Q: The target is the divalent-cation tolerance protein CutA from Pelagibaculum spongiae: MIAFCSCPDIEIARRVSDQMVREKLAACVSLFPGIESIYQWQDEIEHAQEVMLMIKTTKANWKSLEKLILDKHPYELPELIAVDISNGIPDYLSWIEKHTQ

The starting design is a 92-residue minibinder: RAFLRRGVRNREEGFEALEELLGVEDYSALSVREARAYLRAAQAAAFYMGRDAEDEAIRRLREENDRASSSEERAEVLRRLRPYVERLLRAR

The two are predicted to dock like this:
């Protein structure tokens, strides 16, 4: 499973990612700084400079990952959405499983 | 007051929210959304600073606030938040 979470800055992004890996909620988190998010919030179009997290994890960790984001993320409505990994090098997929136990 | 829209966007906004909270004269006059925003912002400030004890204490206050059924109950949670806010500002 790959999960995506947008963070307001690199400092929060790093702290949340470090905690995910330490708690084995993710095997790896890739951080993409310099994204711009465009969205409607309270009837206004907003532009925000953000950091995207690409979280390599498993479905078994979803509830714990959701709790961490709801507990630590500074936004009123945090983004946390996920997709299935359709294909991967088998040893890499096994590595994800091993480090999320 | 940017943190009242979507939330704290950086460390400085976290500290600004802490200072604003200390200046509120009547916590019971805050809306449900405002009270939640202050608690979330205070926890974010603790998290930015790596202050694990304050982070966890404020997380528990957020849970109590979410279960509150009146403005006075929420105001009491915010009064209990104040000592942690003061600690965070001193440690800044």
């Amino acid at each position: 499973m790959i999960a995506f979470c947008s963070c307001p800055d690199i400092e929060i992004a790093r702290r949340v990612s470090d905690q995910m890996v330490r708690e084995k909620l993710a095997a790896c988190v890739s951080l993409f700084p310099g994204i711009e998010s465009i969205y409607q919030w309270q009837d206004e179009i907003e532009h925000a400079q953000e950091v995207m997290l690409m979280i390599k994890t498993t479905k078994a960790n979803w509830k714990s990952l959701e709790k961490l984001i709801l507990d630590k993320h500074p936004y009123e409505l945090p983004e946390l959405i996920a997709v299935d990994i359709s294909n991967g090098i088998p040893d890499y997929l096994s590595w994800i499983e091993k480090h999320t136990q | 007051r940017a943190f009242l829209r979507r939330g704290v966007r950086n460390r400085e906004e976290g500290f600004e929210a802490l200072e604003e909270l200390l200046g509120v004269e009547d916590y019971s006059a805050l809306s449900v959304r405002e009270a939640r925003a202050y608690l979330r912002a205070a926890q974010a400030a603790a998290f930015y600073m790596g202050r694990d004890a304050e982070d966890e204490a404020i997380r528990r206050l957020r849970e109590e606030n979410d279960r509150a059924s009146s403005s006075e109950e929420r105001a009491e949670v915010l009064r209990r938040l104040r000592p942690y806010v003061e600690r965070l500002l001193r440690a800044r």

Where do they meet?

A: A binder loop carrying R5 and R6 lies against target strand residues Y39, W41, E44, E46 and E50. The binder's second helix crosses the target's P74 to E76 loop and reaches the helix bearing E11, I12 and R15, while its third helix meets target L70, D71 and K72. All structures and binding effects here are model predictions, and experiments might show something different.

Q: What does R5→N + R6→L do?

A: Binder R5 forms salt bridges with target E44 and E46, while binder R6 pairs with target E50 amid Y39, W41 and Y75. The variant scores far below the parent sequence, meaning the best design so far. It cannot be placed reliably on the target. Lost charge pairing may be responsible, but the two effects cannot be separated.

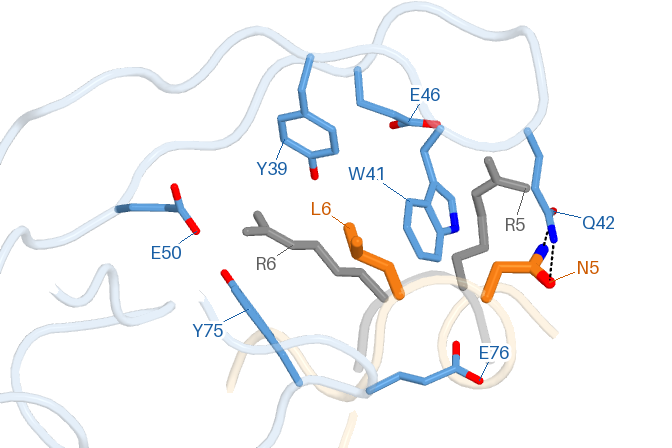
R5→N + R6→L is shown near target W41, E46 and E50, with old side chains gray, new ones orange and target residues blue. Only one of the repeated predictions is pictured each time, with dashes for its possible hydrogen bonds; some don't hold up in repeat predictions, and the text doesn't count them.

Q: And Y48→K + D55→L?

A: Binder Y48 hydrogen-bonds to target D9 and rests against E11 and I12; binder D55 pairs with target K72. Predicted affinity is much lower. No dependable binding arrangement emerges, so contacts cannot show which substitution matters.

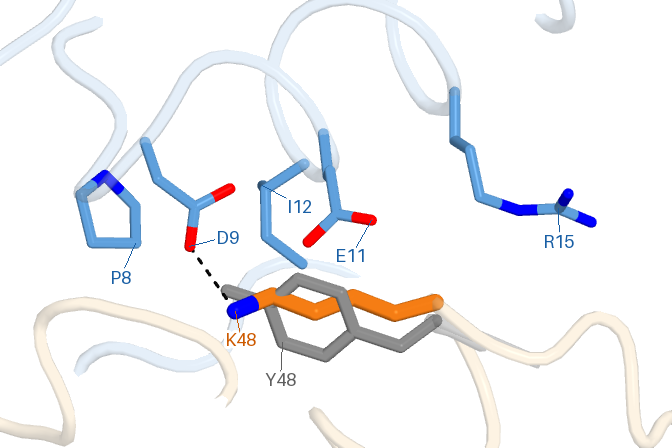
Y48→K is shown with target D9, E11, I12 and R15.

Q: What about R62→M alone?

A: Binder R62, in the third helix, hydrogen-bonds to the backbone of target L70 and D71. The substitution is predicted to destabilize the complex greatly. The binder's placement becomes uncertain, plausibly because methionine's side chain cannot donate those bonds.

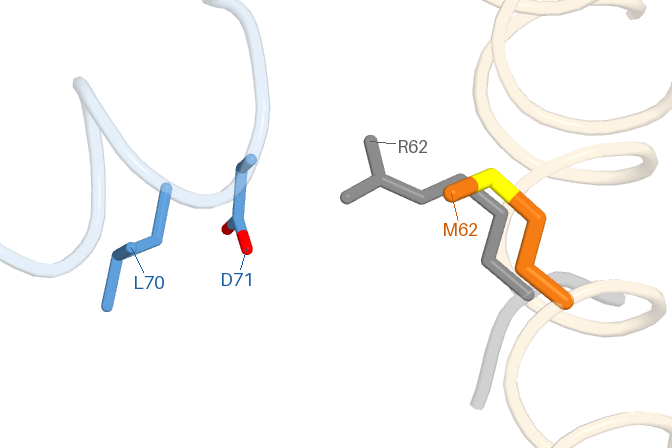
R62→M is shown beside target L70 and D71.

Q: How does G7→V + N10→H fare?

A: In the binder loop, G7 only grazes target P74 and Y75, and N10 grazes target D9. Predicted binding is sharply reduced, leaving no trustworthy pose. Such faint contacts do not explain this, though the loop may need a backbone shape that these residues allow.

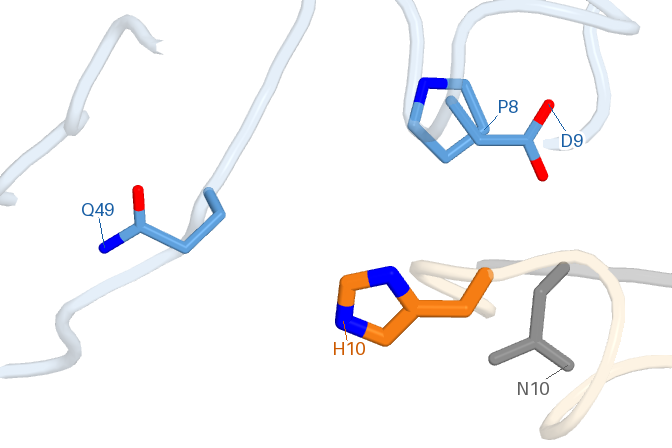
N10→H is shown near target P8, D9 and Q49.

Q: What happens with R5→Y + R40→E?

A: Binder R5 contacts target W41, Q42, E44 and E46, and binder R40 lies across target P74, Y75 and E76. The modelled interface deteriorates severely, and its geometry is unresolved. Removing two positive charges and adding a negative one probably suits this acidic surface poorly.

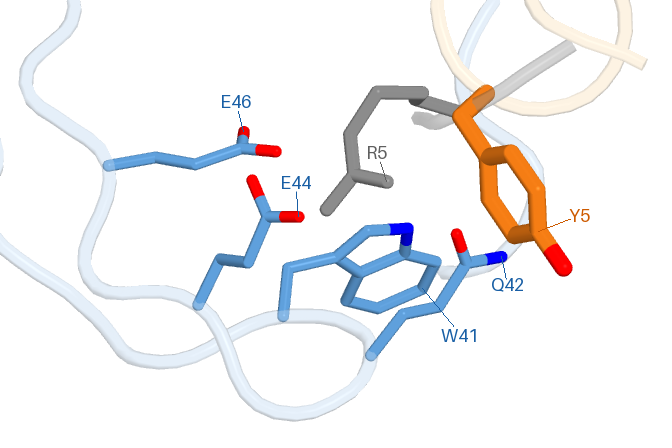
R5→Y is overlaid on the earlier design's pose, near target W41, Q42, E44 and E46.

Q: And R6→F by itself?

A: Binder R6 sits among target aromatics, hydrogen-bonding to Y39 and pairing with E50. This variant scores far below the parent sequence. Phenylalanine still touches target Y39, W41 and Y75 and keeps the backbone bond to E76, but both polar side-chain interactions vanish, as does a bond from binder R5 to target W41. Filling the space is apparently not enough.

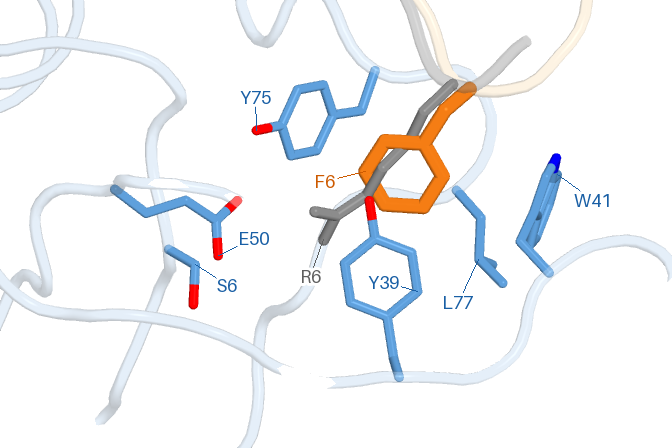
R6→F is shown among target Y39, W41, E50 and Y75.

Q: What comes of R33→M + E63→I?

A: Binder R33 forms a salt bridge with target E76, while binder E63 hardly reaches target K67. Predicted affinity is lower. Neither new side chain holds a steady contact. Binder R36 and R40 pair with target E76 instead, seemingly without making up the difference, and binder R5 loses a bond to target W41.

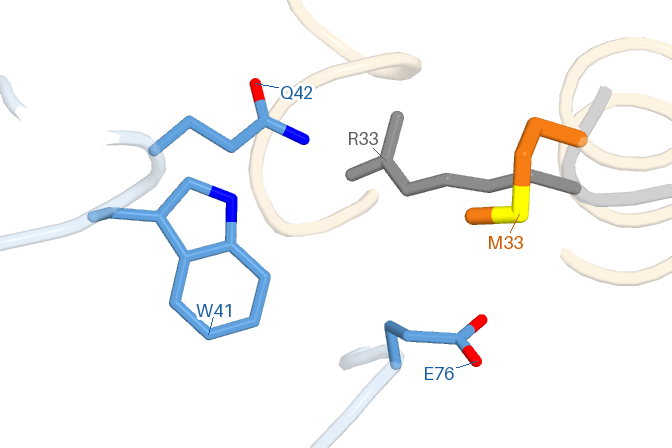
R33→M is shown with target W41, Q42 and E76.

Q: How about R40→M?

A: From the second helix, binder R40 covers target P74, Y75 and E76. Predicted binding is reduced. Methionine touches only E76, which suggests that arginine's longer reach over this target loop is useful.

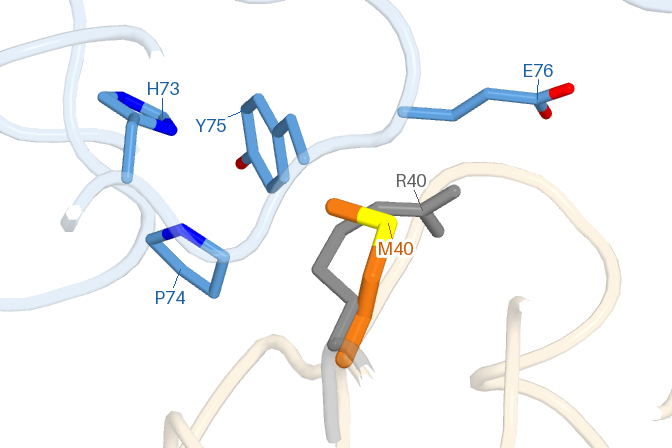
R40→M is shown by target H73, P74, Y75 and E76.

Q: What does Y48→R do?

A: Binder Y48, in the same helix, contacts target D9, E11 and I12, and its backbone bonds to target R15. The modelled interface improves, and this variant becomes the parent sequence. Arginine forms salt bridges with target D9 and E11 while keeping the I12 contact and the backbone bond, so charge matching is the likely gain. Lysine is also positive, but its earlier result is confounded by D55→L.

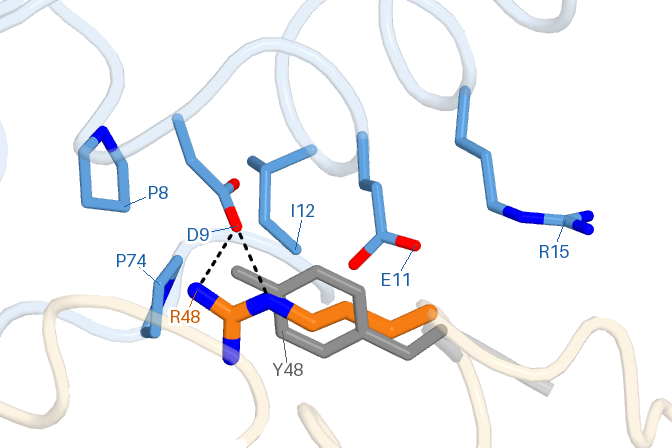
Y48→R is shown with target D9, E11, I12 and R15.

Q: And R9→E?

A: In the new parent sequence, binder loop residue R9 pairs with target E46. Predicted affinity is lower. Glutamate merely brushes target P8, D9 and Y75, and binder R6 loses contact with target W41. Reversing the charge removes a salt bridge and may unsettle the loop.

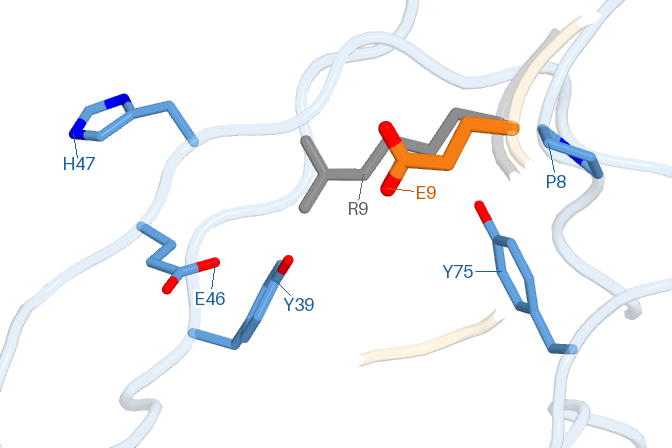
R9→E is shown near target P8, Y39, E46 and Y75.

Q: What about L4→Y?

A: Binder loop residue L4 has only a glancing contact with target Q42. Predicted binding is essentially unchanged, and leucine stays. Tyrosine is just as peripheral. Binder R6 gains a bond to the backbone of target L77 while binder R48 loses its salt bridge to target E11, changes that may cancel.

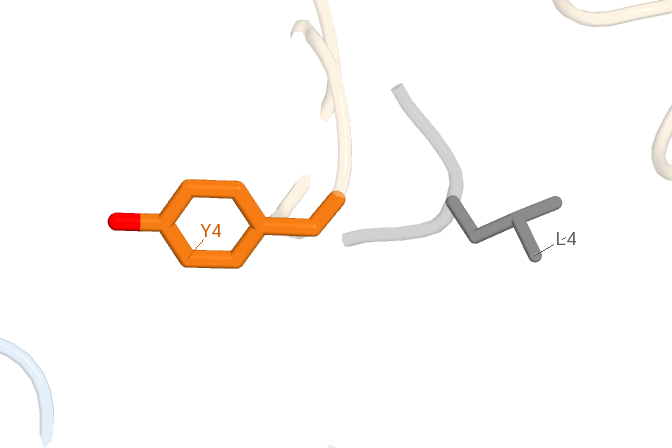
L4→Y is shown with no target residue close enough to draw.

Q: How does D55→E + R59→K fare?

A: Binder D55 pairs with target K72, and binder R59 rests on target D71, near the like charge of target K67. The variant scores below the parent sequence. E55 keeps the salt bridge, and K59 adds one to target D71 while remaining near K67. The contacts do not explain the decline.

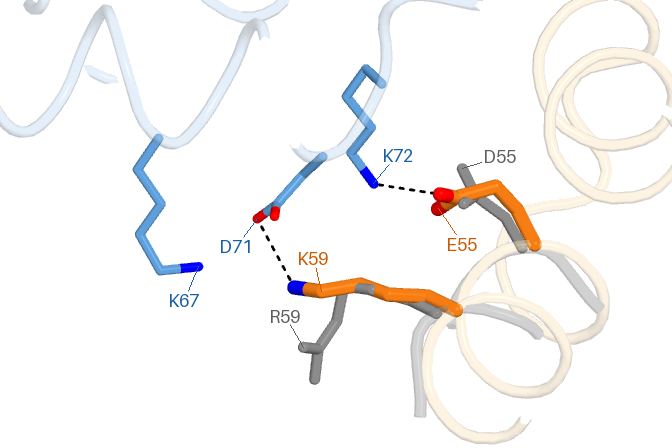
D55→E + R59→K is shown with target K67, D71 and K72.

Q: What does R62→M do in this parent sequence?

A: Binder R62 still bonds to the backbone of target L70 and D71. The substitution is again predicted to destabilize the complex. Methionine finds no lasting contact, and binder R48 loses its backbone bond to target R15. A loss in both backgrounds suggests that R62 anchors this end of the target helix.

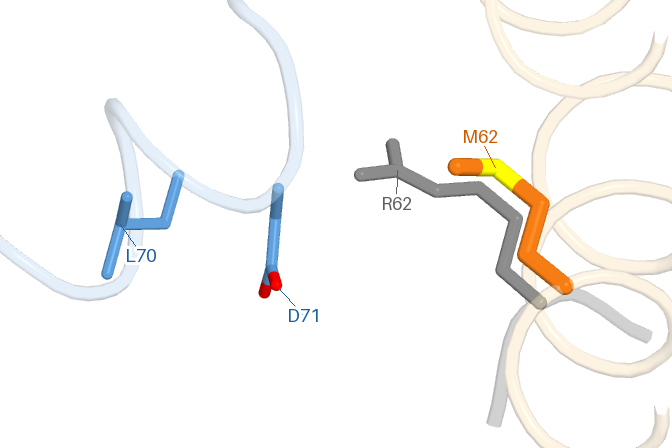
R62→M is shown next to target L70 and D71.

Q: And R5→K?

A: Binder R5 currently pairs with target E44 and E46. Predicted affinity is about the same, so the parent sequence stands. Lysine makes neither salt bridge, but its backbone bonds to target W41. Those bridges may contribute little, or the backbone bond may compensate.

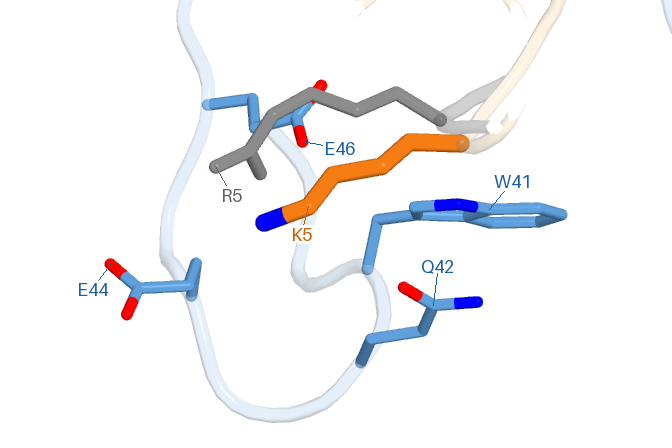
R5→K is shown with target W41, Q42, E44 and E46.

Q: What happens with A44→V + F47→D?

A: In the binder's second helix, A44 touches target P74, and F47 nestles against target I12, R15, V16 and K72. Predicted binding is greatly reduced. Valine still meets P74, while aspartate trades the ring's packing for salt bridges to target R15 and K72. Binder R48 also loses its backbone bond. Placing a charge on a partly hydrophobic patch is a plausible cause, though valine's bulk could contribute.

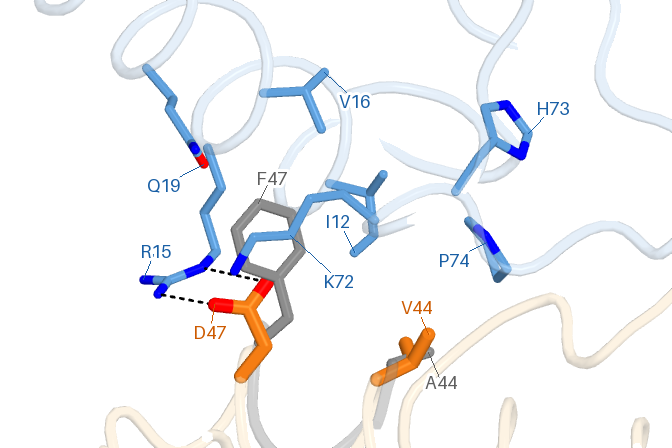
A44→V + F47→D is shown with target I12, R15, V16, K72 and P74.

Q: How about R5→S?

A: This again replaces the binder arginine paired with target E44 and E46. The variant scores about level with the parent sequence and is not kept. Serine hydrogen-bonds to target E46, and its backbone to W41. A long, charged side chain seems unnecessary here.

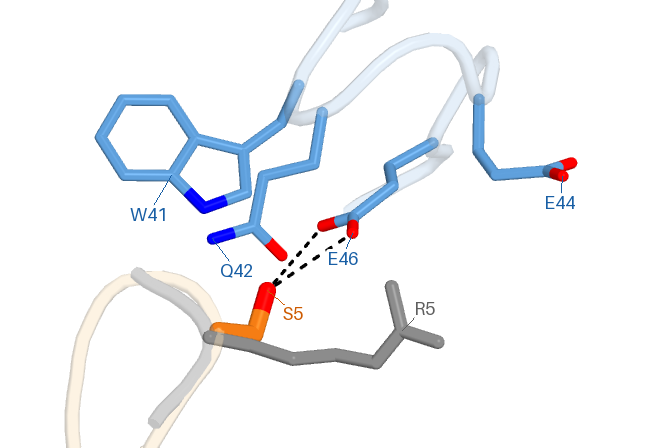
R5→S is shown near target W41, Q42, E44 and E46.

Q: What does R48→E do?

A: Binder R48 has salt bridges to target D9 and E11 and touches I12. The modelled interface deteriorates. Glutamate puts a negative charge beside both acids and loses the I12 contact, supporting the inference that positive charge helps here.

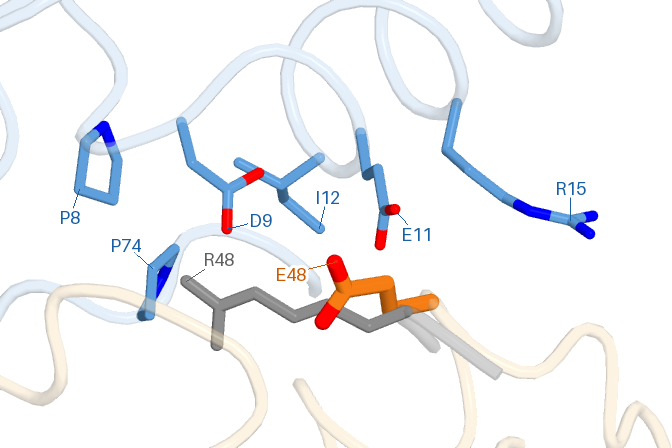
R48→E is shown with target D9, E11, I12 and R15.

Q: And N10→K?

A: Binder N10 only skims target D9. Predicted affinity is much lower. Lysine has no stable partner, binder R5 loses its bridge to target E46, and binder R48 loses packing against target E11, although binder R9 gains a bond to target Y39. The loop may rearrange, but direct contacts do not account for so large a drop.

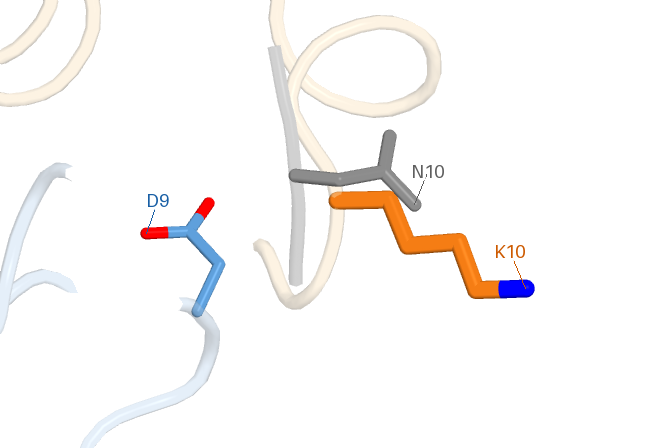
N10→K is shown beside target D9.

Q: What about L4→F + R59→M?

A: Binder L4 lightly touches target Q42, and binder R59 lies on target D71, close to K67. Predicted binding is improved, and both substitutions enter the parent sequence. Phenylalanine only brushes target Q42 and E76, while methionine keeps the D71 contact without a charge. Binder Q43 swaps its bond to the backbone of target D71 for packing against K72. Relief of repulsion from target K67 is plausible, but neither substitution is tested alone.

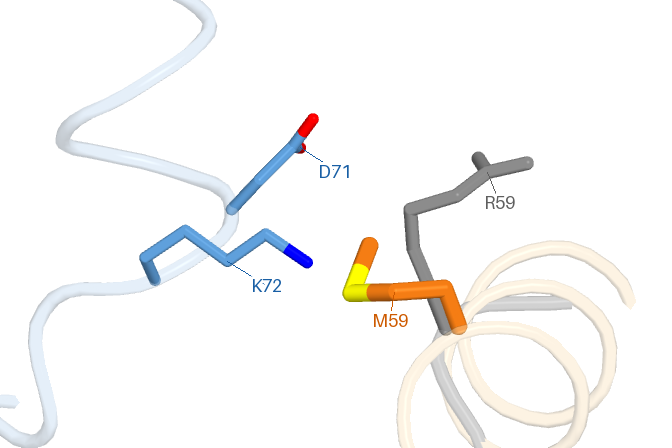
R59→M is shown with target D71 and K72.

Q: Which design is best overall?

A: It carries L4→F + Y48→R + R59→M, scores far above the starting design and has a confidently predicted interface. Its sequence is: RAFFRRGVRNREEGFEALEELLGVEDYSALSVREARAYLRAAQAAAFRMGRDAEDEAIMRLREENDRASSSEERAEVLRRLRPYVERLLRAR

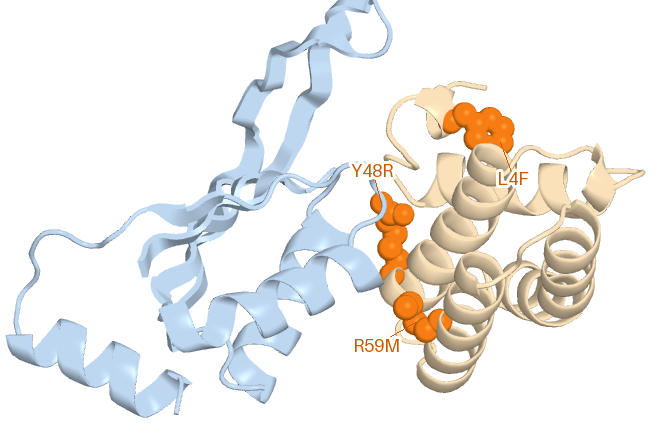
The whole final complex is shown with the target pale blue, the binder pale orange and the side chains that differ from the start as orange spheres.

Q: What does this target want from a binder?

A: The predictions favor arginines with specific partners. Binder R6 reaches target E50 through the aromatics Y39, W41 and Y75, binder R40 covers target P74 to E76, binder R48 pairs with target D9 and E11, and binder R62 bonds to the backbone of target L70 and D71. Single substitutions support each of these.

Less certainly, because the evidence comes from paired substitutions, they favor an aromatic at binder position 47 against target I12 and V16, arginine at 33 facing target E76, aspartate at 55 facing target K72, and an uncharged side chain at 59 near target K67. Binder position 4 tolerates aromatics, and position 5 accepts lysine or serine.

The predictions argue against acidic residues at binder positions 9 and 48, and against the hydrophobic replacements tried at 6, 40 and 62. They also favor leaving binder N10, and possibly G7, alone despite their sparse contacts. Positive charge appears to help where it meets a suitable partner on the target, rather than wherever it is added.